A nanobody against serine O-acetyltransferase

The starting design is a nanobody (VHH) modelled against serine O-acetyltransferase from Prevotellaceae, where it lies across a strand and several nearby loops.

Starting binder: QLQLVESGGGLVQAGGSLRLSCTASGSTQVMGWFRQGPGKEREFVAYILVEDGSTYYADSVKGRFTISRDNAKNTLYLQMNSLKSEDTAVYYCAAVAILPKRSIYVWGKGTRVTVSS

Target: MDKKSMCFNWLRLKSKHSRIYRKFFALYSMILGCDIKYYTQIGDNFEIFHGARGTVINPNTIIGNNVSVRQNTTIGAKGFHDSKKCPCIEDNVTIGPNVCIIGDITIGHDSIIGAGAVVVKDVPACSVVAGNPAKVIKMLNPETWGGKISIKAFSRFAA

The predicted pose of the binder on its target:
């Protein structure tokens, strides 16, 4: 993890419990040129390549662990009426530059969002999406898809 | 709850053909077939992208197996031709579903295919 991401994450976590660190976080975010709030729900090991310059994330977005984002990316609600209907981004998602992820949608774990993609529909886990509007262009590691997913995963969701 | 029900397994002679079916109880974006042979790990067979019908196959079944889907019946098929003894396995239908806040993998209970020499 690069030093910009480590500093960003450290200040964000400190800001949850300290008003002085919120000022430091705001200043650091301004220097980076990103719009990501300290109180946005973001998991561990979040990476902001190129300081996430020009990246805007609506604070109602939910982001899992080990997610990375690059520059000039917008993640937010569709329209101005319901800012609470924001994306949910699962663990280990890689988000390219110049991406738009918009609406009440889920980005499945271990997926790659290709540069310049406009994502307005759910993305299945372990997939690569690209284009405008974005479409699944392939599944990652199809040979291990079933081998990495134990039969116990069904018991978690079996009715 | 998304549920997958396989059918169509059975005993078949080498060189023969068999068609597996899998009916899904709900919507999904990706469906596929996996198999587990005696004493082996579960392995990928094929998958289909529901949106545009694009298909992908494991090297071991290319040219012999065809995956397809009937969108109206929400049913996935696997046409298995030129069957070999190596194809003997329990075949599982699988799908990726999106629930609020998480992706899940859904598996059927499997259907047994036995290829006799």
């Amino acid at each position: 993890m690069d030093k910009k991401s480590m500093c960003f994450n450290w200040l964000r976590l400190k800001s949850k419990h300290s008003r002085i660190y919120r000022k430091f976080f705001a200043l650091y975010s301004m220097i980076l040129g990103c719009d990501i709030k300290y109180y946005t729900q973001i998991g561990d090991n979040f990476e902001i390549f190129h300081g996430a310059r020009g990246t805007v994330i609506n604070p109602n977005t939910i982001i899992g662990n080990n997610v990375s984002v690059r520059q000039n990316t917008t993640i937010g609600a569709k329209g101005f009426h319901d800012s609470k209907k924001c994306p949910c981004i699962e663990d280990n998602v890689t988000i390219g530059p110049n991406v738009c992820i918009i609406g009440d949608i889920t980005i499945g774990h271990d997926s790659i969002i290709g540069a310049g993609a406009v994502v307005v529909k759910d993305v299945p886990a372990c997939s690569v999406v690209a284009g405008n509007p974005a479409k699944v262009i392939k599944m990652l590691n199809p040979e291990t898809w079933g081998g990495k997913i134990s039969i116990k995963a069904f018991s978690r969701f079996a009715a | 709850q998304l549920q997958l029900v396989e059918s169509g397994g059975g005993l078949v002679q080498a060189g023969g053909s068999l068609r597996l079916s899998c009916t899904a109880s709900g919507s999904t974006q990706v469906m596929g077939w996996f198999r587990q042979g005696p004493g082996k790990e579960r392995e990928f067979v094929a998958y289909i992208l529901v949106e545009d019908g694009s298909t992908y196959y494991a090297d071991s079944v290319k040219g012999r197996f065809t995956i397809s889907r009937d969108n109206a019946k929400n049913t996935l098929y696997l046409q298995m031709n030129s069957l070999k003894s190596e194809d003997t396995a329990v075949y599982y239908c699988a799908a990726v579903a999106i629930l609020p806040k998480r992706s899940i993998y859904v598996w059927g209970k499997g259907t047994r295919v036995t290829v006799s020499s």

Numbering is sequential along each chain and follows no antibody scheme. Binder V30, F34, Y47, V96 and Y105 gather around target W145. Binder Y47 and Y56 hydrogen-bond to the target strand's backbone at M139 and I137, respectively, while binder E51 forms a salt bridge with target K121.

All structures and outcomes here come from comparing computed predictions, and none is measured. Each step mutates the binder and is judged against the template, the best design so far.

What happens when Y47->M and Y56->F are made together? The pair ranks worse and is dropped. Neither new side chain has the hydroxyl that can bond to the target strand, a plausible cost, but the variant has no reliable placement and the two effects cannot be separated here.

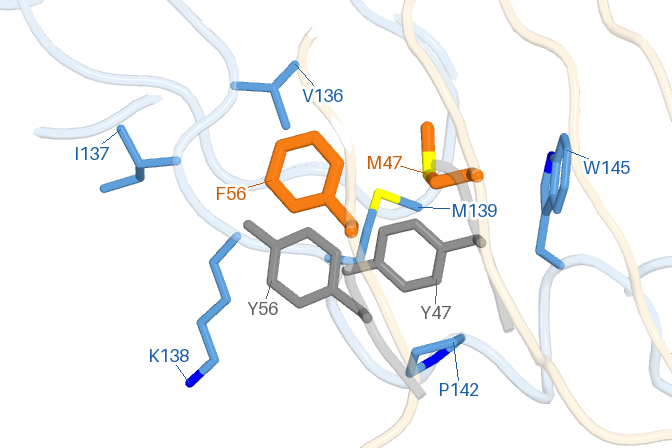
Y47->M and Y56->F near target I137, M139 and W145, with old side chains gray, new ones orange and target residues blue. Dashes in these pictures mark polar contacts in a single prediction; a bond that most other predictions lack is treated as absent in the text.

How does the charge reversal R102->D fare? It is predicted to bind more weakly, so arginine stays. R102 bonds through its backbone to target E90. Aspartate might repel that glutamate, though the variant's position is too uncertain to confirm this.

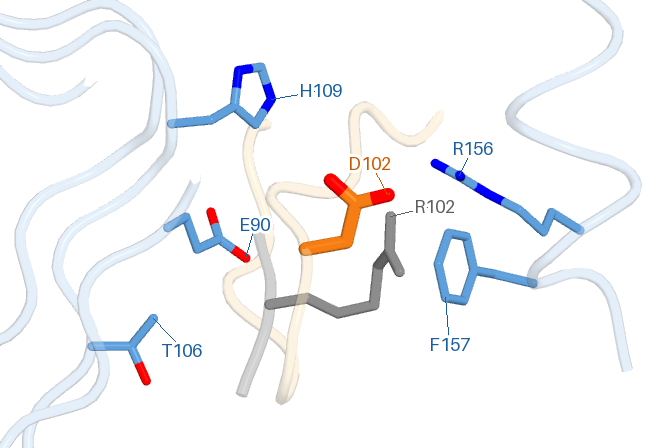
R102->D, laid onto the earlier pose, with target E90, T106 and H109.

What does removing a side chain with V96->G do? The design ranks better and becomes the template. Valine rests against target P124 and W145, whereas glycine makes no lasting contact. Binder Y105, however, gains a hydrogen bond to the backbone of target A125, so losing the branched side chain may let the binder loop settle differently.

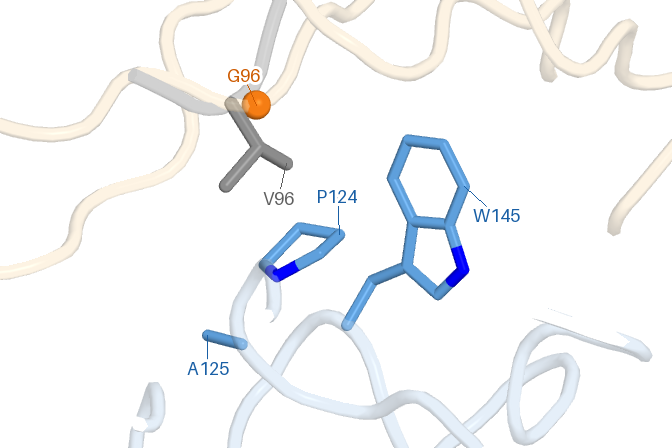
V96->G with target P124, A125 and W145.

And deleting a hydroxyl with Y105->F? This ranks far worse, and tyrosine is retained. Y105 touches target A125 and W145, and phenylalanine cannot supply its side-chain bond to the A125 backbone. The variant cannot be placed with confidence, but a bulky ring here may need that polar anchor.

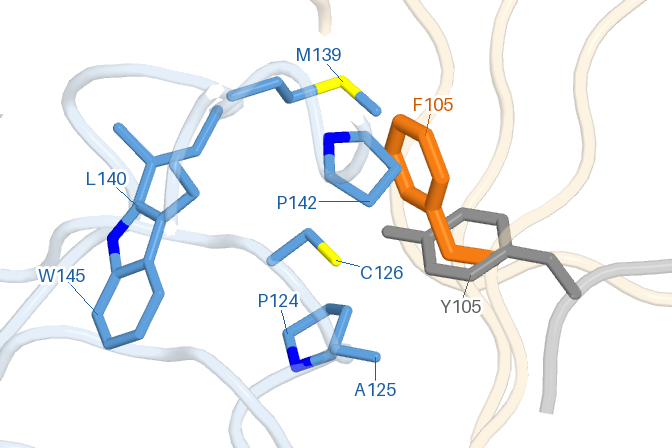
Y105->F with target A125, M139 and W145.

Does the small trim I98->V make a difference? Predicted binding is tighter, and valine joins G96 in the template. It keeps isoleucine's contacts with target T106 and D122 and adds P124, suggesting that the shorter hydrophobic group fits these loops more closely.

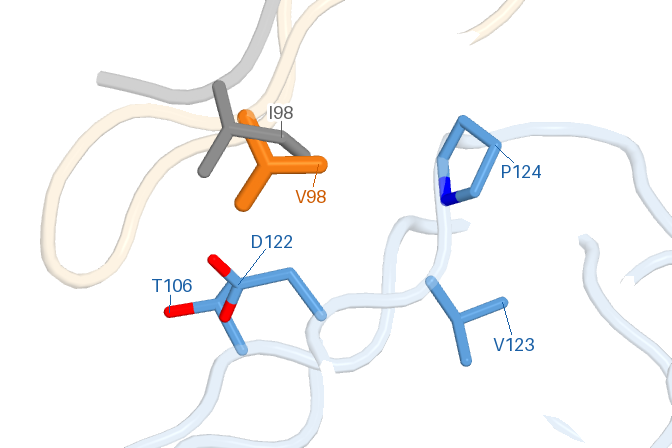
I98->V with target T106, D122 and P124.

What comes of adding a polar side chain with G96->N? It ranks better and is carried forward. Asparagine reaches target P124 where glycine has no stable contact, although binder V98 loses touch with target T106 and P124. That exchange does not by itself explain the gain.

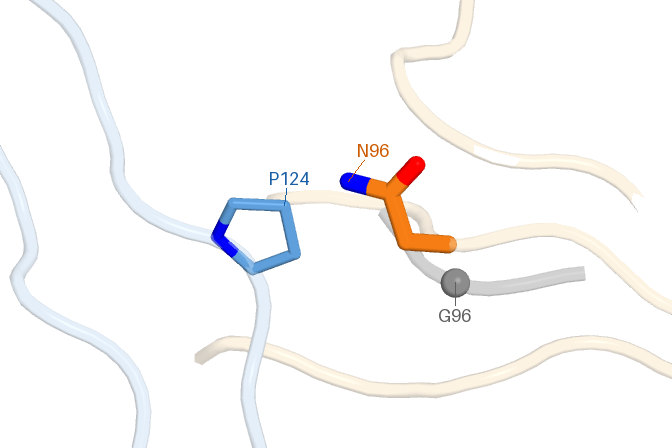
G96->N beside target P124.

How does Y47->M behave alone? It is predicted to bind far more weakly, and the template stands. Tyrosine both bonds to the backbone of target M139 and lies against M139, P142 and W145. With methionine, no dependable binding mode emerges, probably because a flexible hydrophobic chain replaces neither the flat ring nor its hydroxyl.

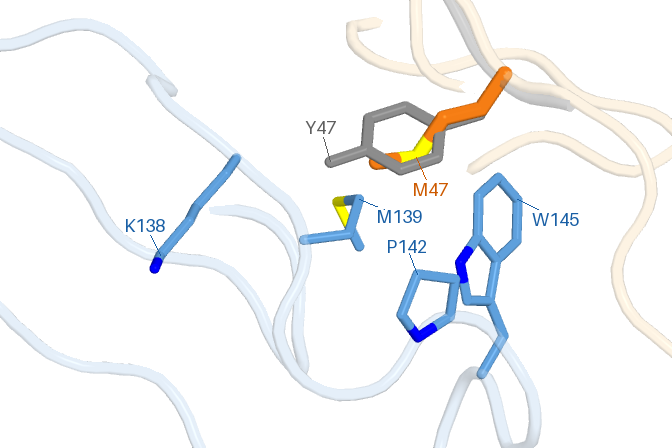
Y47->M, laid onto the earlier pose, with target M139, P142 and W145.

What about a neutral amide, R102->N? The ranking is essentially unchanged, so R102 remains. In this template arginine only grazes target E90 and T106. Asparagine makes a backbone hydrogen bond to E90, and binder S103 gains one to target H109, yet the added bonds bring no clear advantage.

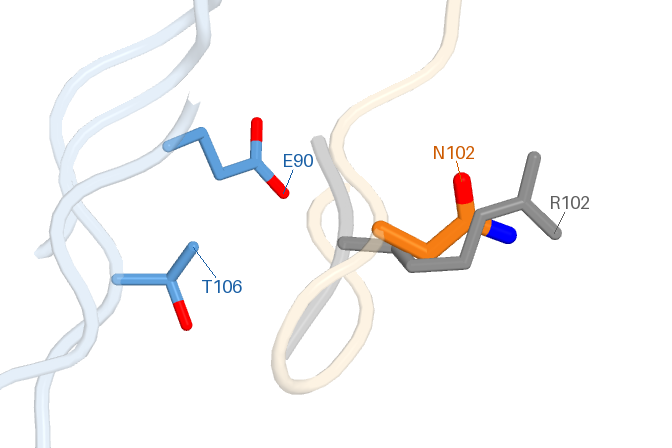
R102->N with target E90 and T106.

What follows when Y105->N exchanges a ring for an amide? The variant ranks worse and is set aside. Tyrosine's contacts with target A125 and M139 disappear, while asparagine touches W145 and bonds to its backbone. Binder N96 gains bonds to target A125 and W145, and binder F34 loses target P142. The new polar contacts apparently fail to repay what is lost.

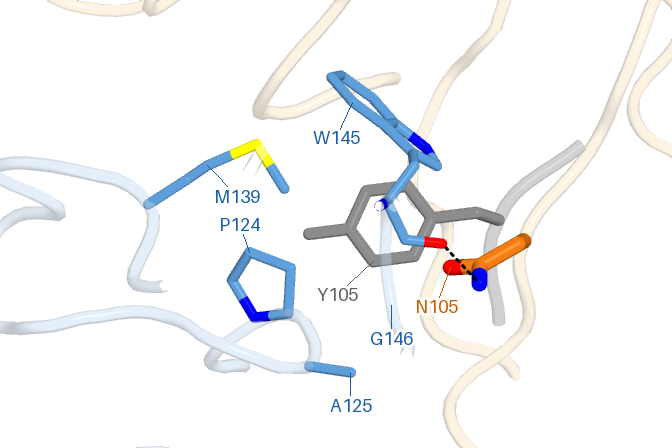
Y105->N with target A125, M139 and W145.

Where does the shortening R102->S leave the design? Predicted binding weakens, and arginine is kept. Serine retains the faint contact with target T106 but not that with E90. So small a difference offers little explanation.

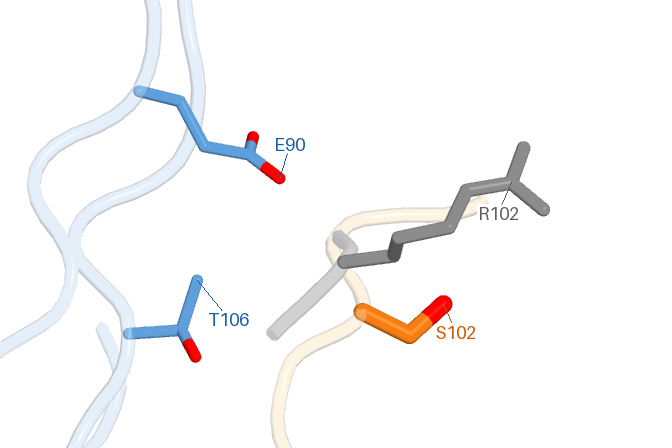
R102->S with target E90 and T106.

What is the effect of enlarging two residues, V30->I and S103->Y? Together they rank far worse and are discarded. V30 sits against target M139 and W145, and S103 hydrogen-bonds with target E90 and A125. Extra bulk could crowd either site, but the variant's placement is unreliable and neither mutation is tested alone.

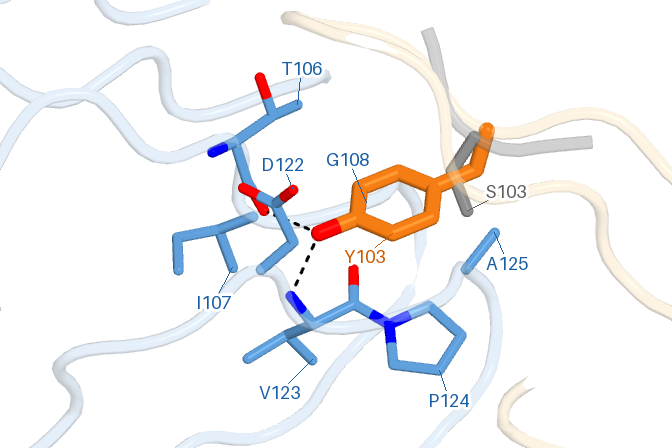
S103->Y with target T106, G108 and A125.

How do V98->I and I104->Y perform as a pair? They rank about level with the template, which stays. Contact with target D122 becomes marginal with isoleucine at 98, and position 104 has no consistent target partner before or after.

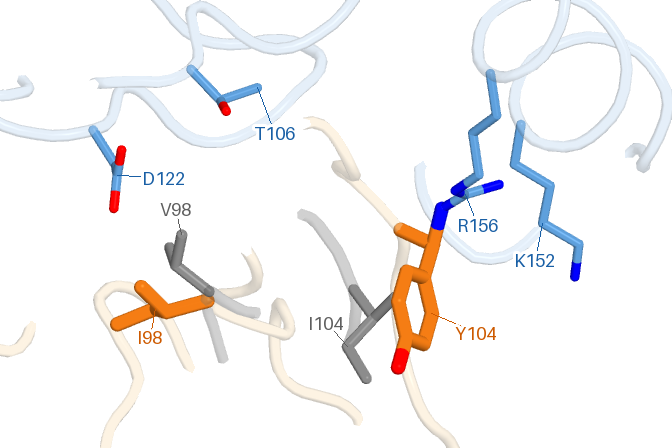
V98->I and I104->Y with target T106, D122, K152 and R156.

What if K101->V puts a short, branched residue in place of lysine? Far weaker binding is predicted, so lysine stays. K101 lies against target C88, while the valine variant finds no convincing pose. Lysine's reach, charge or backbone preferences may matter, but that contact alone does not account for so large a drop.

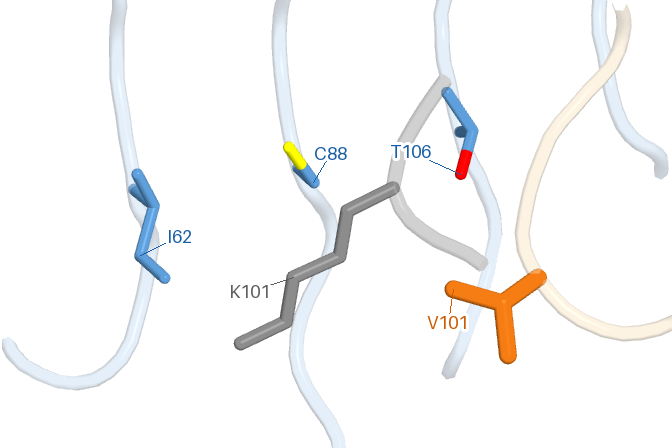
K101->V, laid onto the earlier pose, with target I62, C88 and T106.

What do Q29->L and Y105->S do together? They rank better, and both enter the template. Leucine gives up glutamine's bond to the backbone of target D122 and rests against D122 and P124. Serine sheds tyrosine's contacts with target A125 and M139 and only brushes W145. Binder N96 leaves target P124 to touch and hydrogen-bond with W145, perhaps using space the ring vacates. Binder V98 regains target T106, while binder F34 and E51 lose target P142 and K135, respectively. N96 also engages W145 in the worse-ranked Y105->N variant, so that contact is not a sufficient explanation, and the credit belongs to the pair.

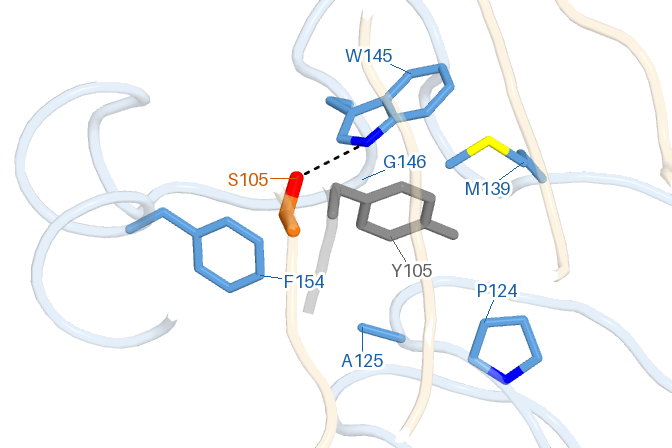
Y105->S with target A125, M139 and W145.

How does the design respond to Y47->P with L49->F? It ranks far worse, and neither is adopted. Proline scarcely reaches target M139 and loses tyrosine's hydrogen bond along with the P142 and W145 contacts. F49 touches target V136 and M139, where leucine touches V136 and I137. Binder Y56 shifts its bond from target I137 to M139, and binder F44 loses target E143. Removing Y47 is a likely cause, given Y47->M, although L49->F may contribute.

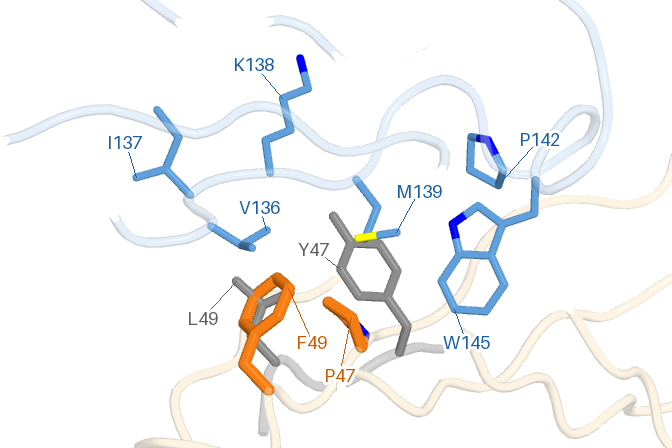
Y47->P and L49->F with target V136, I137, M139 and W145.

The best design overall carries Q29->L, V96->N, I98->V and Y105->S. It ranks far better than the start, and its interface is predicted with confidence.

Final binder: QLQLVESGGGLVQAGGSLRLSCTASGSTLVMGWFRQGPGKEREFVAYILVEDGSTYYADSVKGRFTISRDNAKNTLYLQMNSLKSEDTAVYYCAANAVLPKRSISVWGKGTRVTVSS

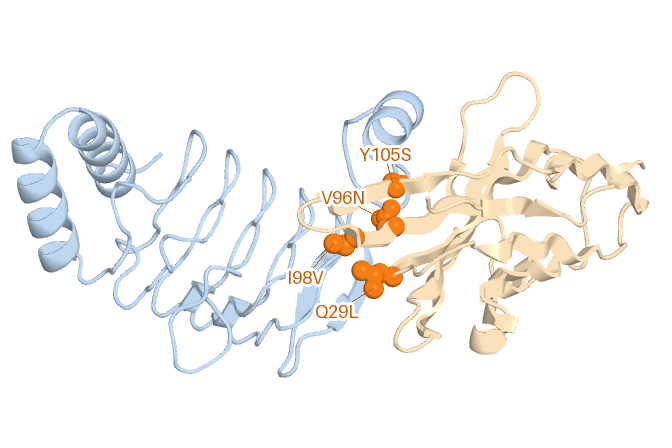
The whole final complex, with the target pale blue, the binder pale orange and side chains that differ from the start as orange spheres.

The predictions favor a binder that surrounds target W145 and holds the neighboring strand. Binder V30, F34, Y47, A94 and W107 provide a largely hydrophobic setting for that tryptophan, and N96 adds a hydrogen bond. Tyrosine at 47 is especially well supported, combining ring packing with a bond to the backbone of target M139. Binder L49 and Y56 line the strand, and E51 pairs with target K121, though none of these is tested alone.

Against the target loops, the predictions favor asparagine over glycine or valine at binder position 96, compact valine at 98 and lysine at 101. Leucine at 29 with serine at 105 is favored as a pair, and arginine or asparagine serves at 102. They disfavor replacing Y47, valine at 101, aspartate or serine at 102, enlarging 30 and 103 together, and phenylalanine or asparagine as a lone mutation at 105.